The target was a GmrSD restriction endonucleases C-terminal domain-containing protein.

Target sequence: MGDTPQARRHVRGHRQRLRRHLRPLVLPYDGATWTAASDVDIDHVVPLAEAWRSGASAWTTSRRQSFANDLTRPQLIAVTDNVNQSKGDEDPSTWQPSVTSYWCTYAKMWIAVKSYWALTAQSAEKTALQTMLNTCTS

Starting minibinder, the first parent sequence: MSEKEKKKKVIEKLSRYSNFPRDVLEFSGGDIDEALEILKTSKKYKELMKKYGEELFREAFEKYEQ

This is the structural model for those sequences.
């Protein structure tokens, strides 16, 4: 344990910096490659404003707090800053991931979150979700 | 400055780099205490602090904590 070269490498310094430097990930929604934390943001897949409009306004403080930091459903994901700003608080009828191969996953995430939290969905939103689900290849 | 005005200024300061604190305030129905509690425990806000500096996060919540 104490003599691991990676922990003491003078080339990169700390193991954390080395790991960040070596792991370009393809980000959801726009297919961008993640190379630095400064380029990413955390998206609430179902935005807070949408949840408010869909029933969260009637919840307790504790329930809203749990929704905003739900780590169990696919509610919090890392995406690029630009795409998160473009998505804003829009639902699937007004905004979709630009990478259409992600549509199936996005619709499933949206539905899983709204279903678990018992949030309502509008008619145009449901239609858009069905269109996205039609892209699932299974 | 009243306690409510101090809390509002915390939200404004936190909103300098992101709309998220303002979004949380709206998600709290304008309840500043709820908004600050949600931000305090928020994974999204913690990631924003990594981007823009832990100092802003610590400064904003130190004045609120007892």
């Amino acid at each position: 344990m104490g003599d691991t070269p990676q922990a003491r490498r003078h080339v990169r310094g700390h193991r954390q910096r080395l790991r960040r430097h070596l792991r370009p990930l393809v980000l959801p929604y726009d297919g961008a490659t993640w190379t630095a934390a400064s380029d990413v943001d955390i998206d609430h897949v179902v935005p807070l404003a949408e949840a408010w409009r869909s029933g969260a306004s009637a919840w307790t403080t504790s329930r809203r707090q749990s929704f905003a930091n739900d780590l169990t459903r696919p509610q919090l994901i890392a995406v690029t800053d630009n795409v998160n700003q473009s998505k804003g608080d829009e639902d699937p009828s007004t905004w979709q991931p630009s990478v259409t191969s992600y549509w199936c996953t996005y619709a499933k995430m949206w539905i899983a979150v709204k279903s678990y939290w018992a949030l309502t969905a509008q008619s145009a939103e449901k239609t858009a979700l069905q269109t996205m689900l039609n892209t699932c290849t299974s | 400055m009243s306690e409510k005005e101090k809390k509002k200024k915390v939200i404004e300061k936190l909103s300098r780099y992101s709309n998220f604190p303002r979004d949380v305030l709206e998600f709290s129905g304008g309840d500043i205490d709820e908004a600050l509690e949600i931000l305090k425990t928020s994974k999204k806000y913690k990631e924003l602090m990594k981007k823009y500096g832990e100092e802003l996060f610590r400064e904003a919540f130190e004045k609120y904590e007892q």

Structures and changes in binding were all computed predictions, not laboratory measurements.

The first mutant combined binder edits p.Phe27Tyr and p.Leu48Ala. Phe27, in helix 2, lay against target Leu48, Trp52, Ala56, Arg64 and Phe67, while the binder's own Leu48, in helix 4, grazed target Asp41. After these edits, the binder was predicted to hold the target far more loosely than the parent sequence, which was kept. Tyr27 lost Trp52 and Ala56, and Ala48 made no lasting contact. The added hydroxyl may have suited this largely nonpolar patch poorly, though the alanine could also have mattered.

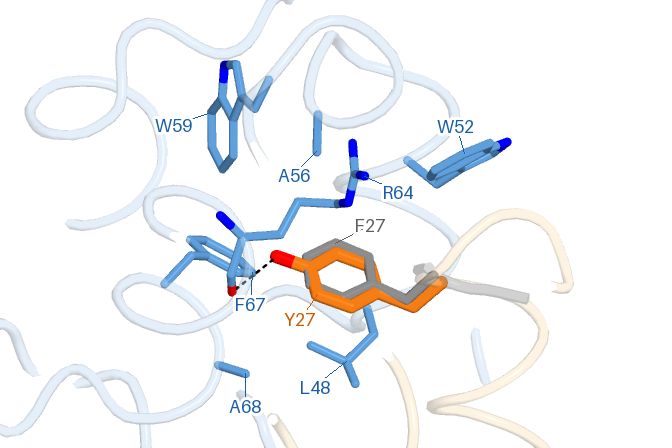
Edit p.Phe27Tyr near target Leu48, Trp52, Arg64 and Phe67, with the old side chain gray, the new one orange and target residues blue. These views use one predicted model apiece and draw its polar contacts as dashes; the text goes by what most predictions agree on, which may be fewer bonds.

Next came p.Glu26Gly and p.Ile38Phe. Glu26 brushed target Trp52, and Ile38, in helix 3, rested on target Gln65. Modeling suggested that the pair severely hindered recognition, and it was dropped. No reliable complex emerged. Glycine could have loosened helix 2, or the larger ring could have crowded Gln65.

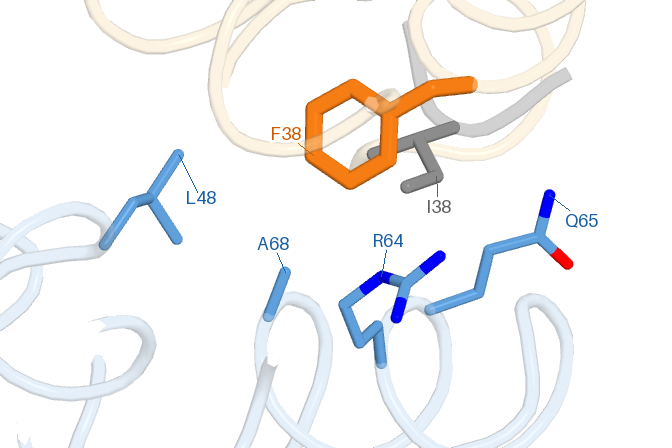
Edit p.Ile38Phe beside target Arg64, Gln65 and Ala68.

Edit p.Glu26Tyr, at the same light Trp52 contact, was paired with p.Lys44Asn. Lys44, in helix 4, formed a salt bridge with target Asp41, hydrogen-bonded to the Ile42 backbone and leaned on Ile42 and His44. As modeled, this mutant appeared to impair binding greatly and was discarded. Its placement was uncertain, but short, neutral asparagine could not have supplied the salt bridge.

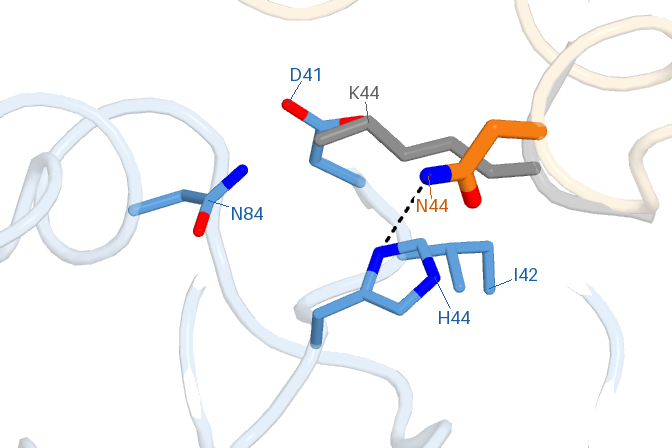
Edit p.Lys44Asn near target Asp41, Ile42 and His44.

Edits p.Glu34Asn and p.Lys44Glu changed both Lys44, the partner of target Asp41, and Glu34, which from helix 3 hydrogen-bonded to target Thr61 and paired with Arg64. The predicted hold was much looser than that of the parent sequence, which stayed. No dependable arrangement was found. Removing one charge and reversing another probably spoiled the match to both charged target residues.

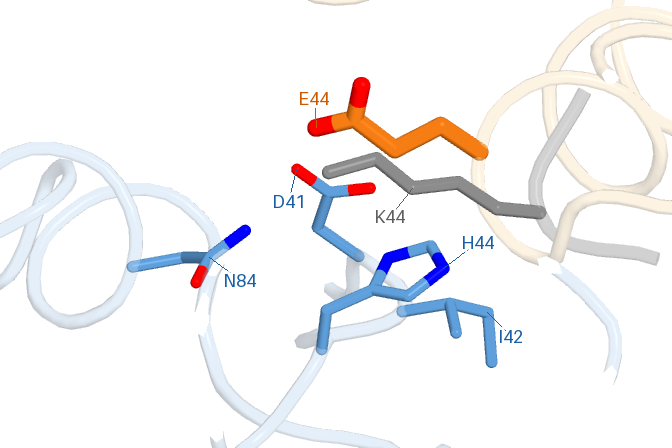
Edit p.Lys44Glu, overlaid on the parent's pose, near target Asp41, Ile42 and His44.

Another mutant carried p.Phe27Leu, at the patch around target Trp52, and p.Lys44Phe, opposite target Asp41. The model suggested much poorer recognition, and neither edit was kept. It could not place the binder with confidence. Leucine stayed nonpolar but lacked the broad ring, and phenylalanine offered Asp41 no charge; either could have been responsible.

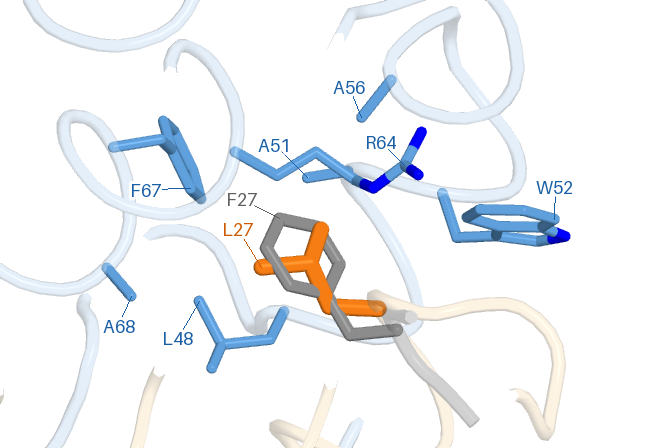
Edit p.Phe27Leu among target Leu48, Trp52, Arg64 and Phe67.

Edits p.Lys44Ser and p.Lys51Arg replaced two helix 4 lysines. Lys44 paired with target Asp41, while Lys51 touched target Ser38, hydrogen-bonded to the Val40 backbone and formed a salt bridge with Asp81. Modeled binding appeared badly impaired, so the pair was rejected. No trustworthy complex formed. Serine probably lacked the necessary reach and charge, and arginine's wider tip may have fitted poorly.

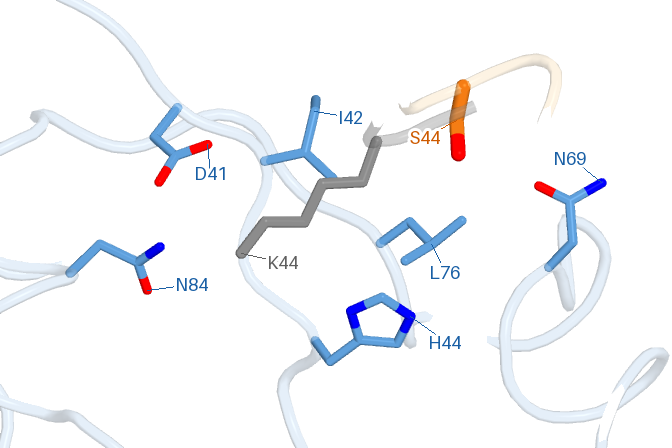
Edit p.Lys44Ser, overlaid on the parent's pose, near target Asp41, Ile42 and His44.

Edits p.Phe20His and p.Phe27Leu altered two helix 2 rings, which lay against target His44 and the Trp52 patch respectively. This binder was expected to grip far more loosely than the parent sequence and was set aside. Its position was unresolved. A more polar ring and a smaller side chain plausibly weakened the helix's nonpolar face.

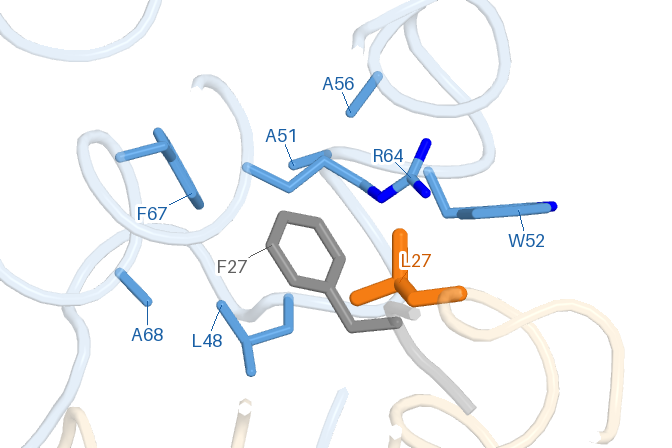
Edit p.Phe27Leu surrounded by target Leu48, Trp52, Ala56 and Phe67.

The following mutant joined p.Phe20Thr, opposite target His44, with p.Glu34Tyr, opposite target Thr61 and Arg64. Predictions indicated sharply hindered recognition, and the parent sequence remained. There was no credible docking to inspect. Threonine offered less surface than phenylalanine, and tyrosine could not replace an acid in a salt bridge.

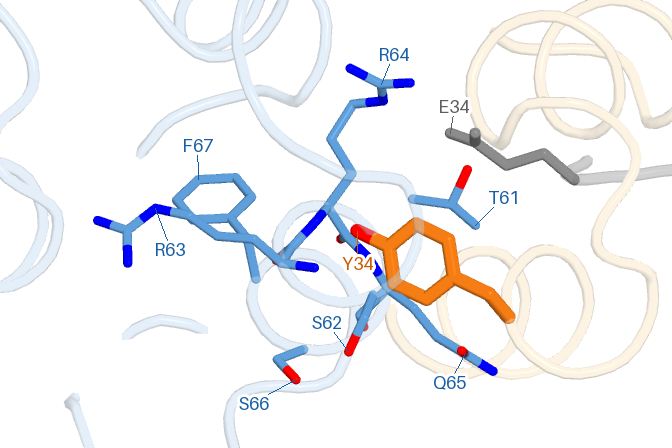
Edit p.Glu34Tyr, overlaid on the parent's pose, near target Thr61, Arg64 and Gln65.

Edits p.Lys6Arg, in helix 1, and p.Leu56Ile, in helix 5, changed residues with no persistent target contact. In the model, they appeared to enhance binding, and this mutant became the parent sequence. The new residues also stayed clear of the target, so their contacts did not explain the gain. An effect through the binder's own fold was possible.

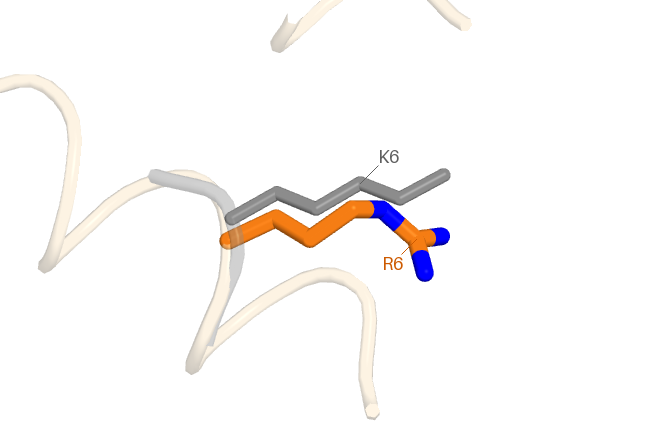
Edit p.Lys6Arg, with no target residue close enough to draw.

On that background came p.Phe20Leu and p.Phe27Val. Phe20 now touched target Leu48 as well as His44, and Phe27 still occupied the Trp52 patch. The predicted grip was far looser than that of the parent sequence, and both edits were dropped. The binder had no well-defined placement. Since both replacements were nonpolar, hydrophobicity alone seemed insufficient without the size and shape of the rings.

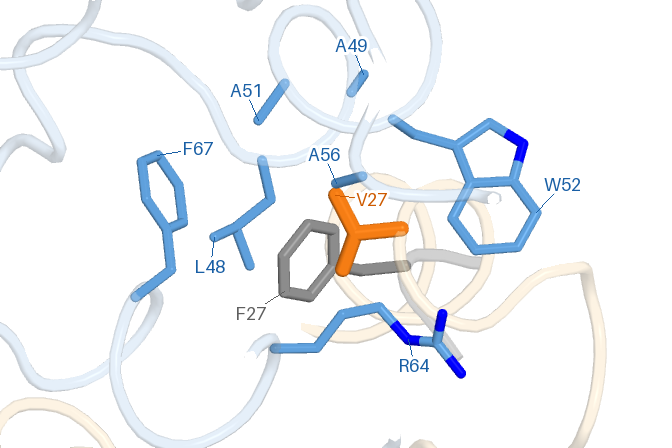
Edit p.Phe27Val, overlaid on the parent's pose, near target Leu48, Trp52 and Phe67.

Edits p.Val24Ala and p.Met49Gln were tested together. Val24, in helix 2, skimmed target Leu48, and Met49, in helix 4, made no regular target contact. The model suggested enhanced recognition, and both were carried into a new parent sequence. Ala24 still skimmed Leu48, Gln49 stayed off the target, and binder Ile38 lost a contact with target Arg64. None of this explained the improvement or showed which edit produced it.

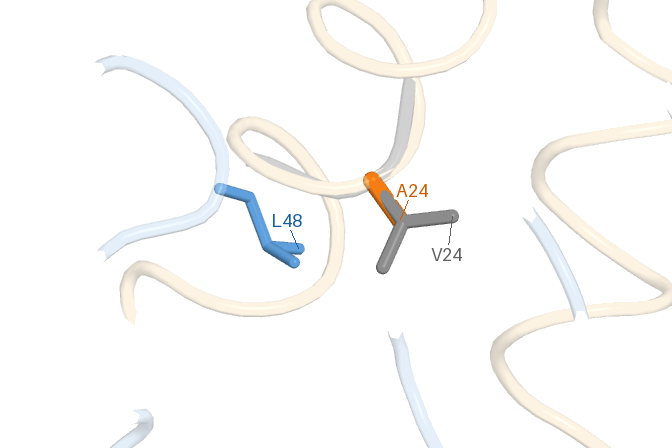
Edit p.Val24Ala beside target Leu48.

Next were p.Thr41Ser and p.Lys51Arg. Thr41, in helix 3, hydrogen-bonded to target Gln65 and had a backbone hydrogen bond with Asn69; Lys51 engaged target Ser38, Val40 and Asp81. Computed binding appeared heavily impaired, and the pair was not kept. The binder moved on the target, and Ser41 only grazed Asn69. Arg51 retained the Asp81 salt bridge but lost Ser38 and Val40, suggesting that preserving the hydroxyl and the charge was not enough to preserve the fit.

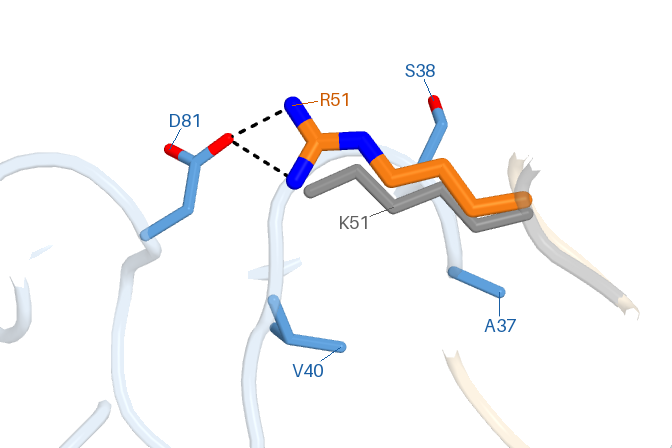
Edit p.Lys51Arg near target Ser38, Val40 and Asp81.

Edits p.Glu37Ser and p.Glu47Leu replaced a helix 3 glutamate that brushed target Gln65 and a helix 4 glutamate resting on target Ile42. The binder was predicted to hold more loosely than the parent sequence, which was retained. Yet Ser37 gained a hydrogen bond to Gln65, and Leu47 spread across target Val40, Asp41 and Ile42. The added contacts left the decline unexplained.

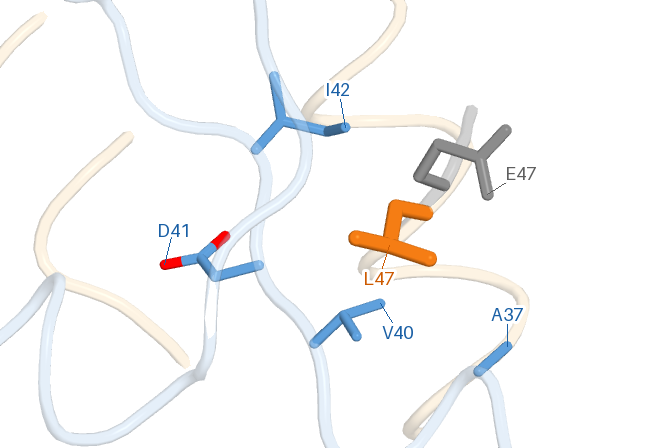
Edit p.Glu47Leu against target Val40, Asp41 and Ile42.

Edits p.Glu26Lys and p.Phe27Trp changed neighbors, one at the edge of target Trp52 and the other nestled between it, Leu48 and Phe67. Modeling pointed to much poorer recognition, and they were discarded. No convincing complex was obtained. Tryptophan may have been too large for a site that seemed to suit phenylalanine closely, although the adjacent charge reversal confounded that reading.

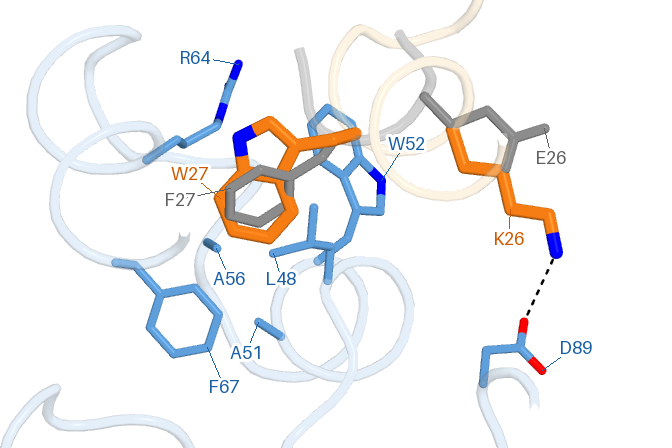
Edits p.Phe27Trp and p.Glu26Lys near target Leu48, Trp52, Phe67 and Asp89.

The pair p.Lys44Ser and p.Lys51Arg returned on the updated parent sequence, where the lysines still paired with target Asp41 and Asp81. As modeled, it again appeared to impair binding severely and was rejected. The placement was once more unreliable, so the edits gained in the meantime had evidently not compensated for replacing these lysines.

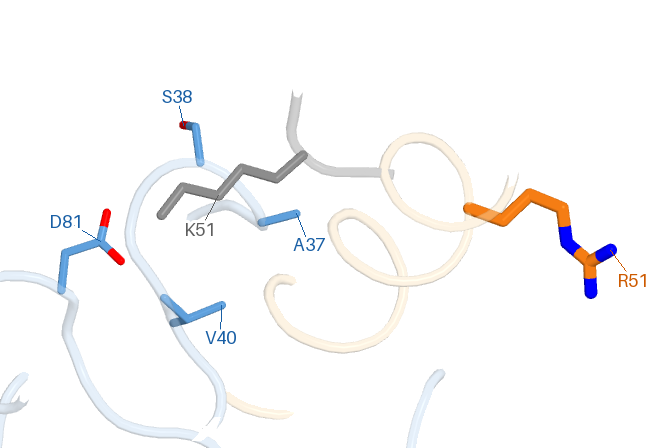
Edit p.Lys51Arg, overlaid on the parent's pose, near target Ser38, Val40 and Asp81.

Edit p.Phe20Ser, facing target His44 and Leu48, came with p.Lys43Pro. Lys43, in helix 4, touched target Leu71 and had a backbone hydrogen bond with Asn69. The expected hold was much weaker than that of the parent sequence, which stood. No clear binding mode emerged. Serine removed a nonpolar ring, and proline, lacking a backbone NH, may have disrupted the hydrogen bond or the helix.

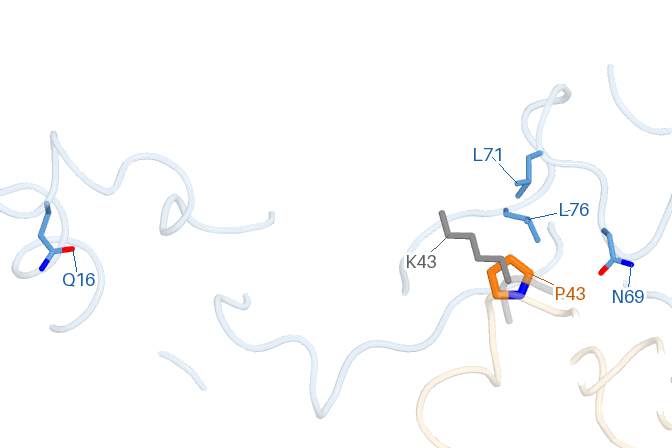
Edit p.Lys43Pro near target Asn69, Leu71 and Leu76.

A further mutant carried p.Ser28Tyr and p.Lys51Phe. Ser28, in helix 2, lightly touched target Trp52 and Arg64, and Lys51 reached target Ser38, Val40 and Asp81. The model suggested that recognition was strongly hindered, and neither edit advanced. The complex was too uncertain to interpret. Tyrosine may have been too bulky, and phenylalanine could make neither of the lysine's polar bonds.

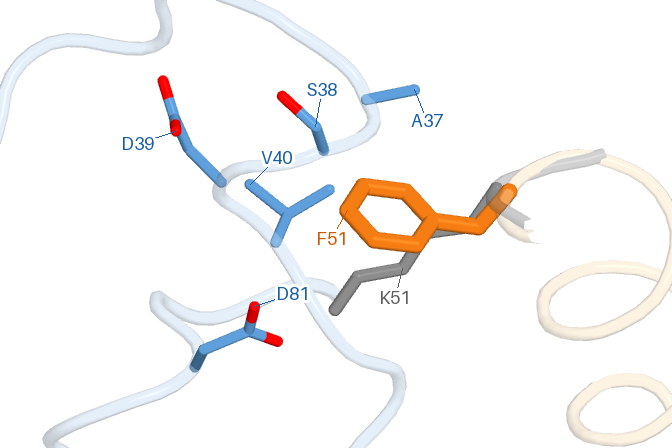
Edit p.Lys51Phe, overlaid on the parent's pose, near target Ser38, Val40 and Asp81.

Edits p.Lys44Ala and p.Glu47Ile changed two residues lying against target Ile42, with Lys44 also bonding to its backbone and to Asp41. Modeled binding appeared greatly impaired, and the pair was dropped. Both new residues touched Ile42, but the salt bridge and hydrogen bond vanished. The binder settled differently, with its Phe27 now also reaching target Ala51. Nonpolar contact apparently could not replace the lysine's polar anchoring.

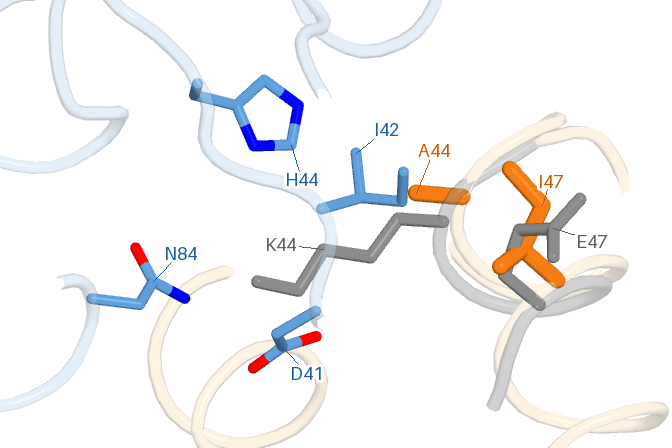
Edits p.Lys44Ala and p.Glu47Ile near target Asp41, Ile42 and His44.

Edit p.Ala24Ile, at the light contact with target Leu48, was combined with p.Lys51Leu, opposite target Ser38, Val40 and Asp81. This binder was predicted to hold far more loosely than the parent sequence and was not adopted. It sat differently, with Ile24 pressed against Leu48 and binder Ile38 back on target Arg64. Leu51 touched target Ala37 and Ser38 but lost the Val40 hydrogen bond and Asp81 salt bridge, losses that probably outweighed the added packing.

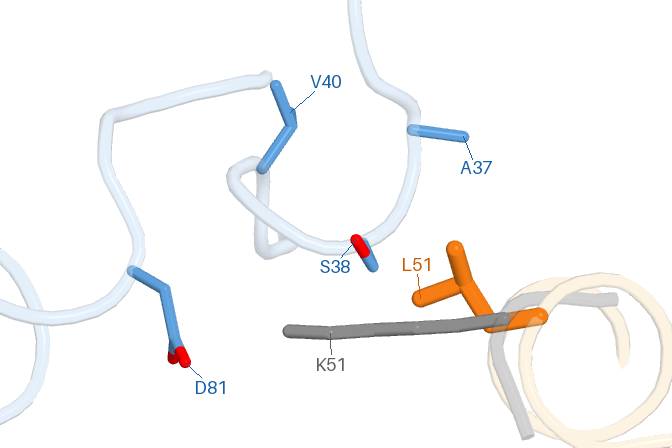
Edit p.Lys51Leu near target Ala37, Ser38, Val40 and Asp81.

The best design overall carried p.Lys6Arg, p.Val24Ala, p.Met49Gln and p.Leu56Ile. It was predicted to bind far better than the starting design, with a confidently modeled interface.

Final sequence: MSEKERKKKVIEKLSRYSNFPRDALEFSGGDIDEALEILKTSKKYKELQKKYGEEIFREAFEKYEQ

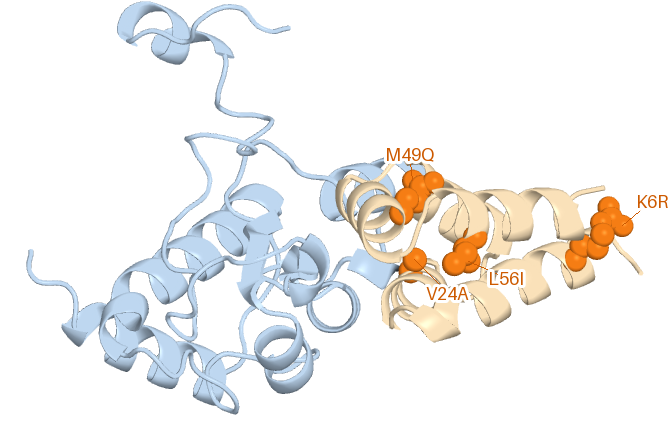
The final complex, with the target pale blue, the binder pale orange and side chains that differ from the start as orange spheres.

The predictions favored keeping a nonpolar face on binder helix 2, with Phe27 against target Leu48, Trp52, Ala56, Arg64 and Phe67, and Phe20 against target His44 and Leu48. They also favored complementary charges: binder Glu34 for target Arg64, and long lysines at 44 and 51 for target Asp41 and Asp81 and the backbone of Ile42 and Val40. In support, binder Ile38 and Thr41 met target Gln65, Thr41 and Lys43 bonded to target Asn69, and Glu47 rested on target Ile42.

Because edits always came in pairs, these preferences were inferences. The models disfavored mutants that resized either phenylalanine or made it more polar, removed those charges, put arginine at 51 or placed proline at 43, and extra packing did not make up for lost polar bonds. The predicted gains came from modest edits at or beyond the edge of the interface that left its central residues intact.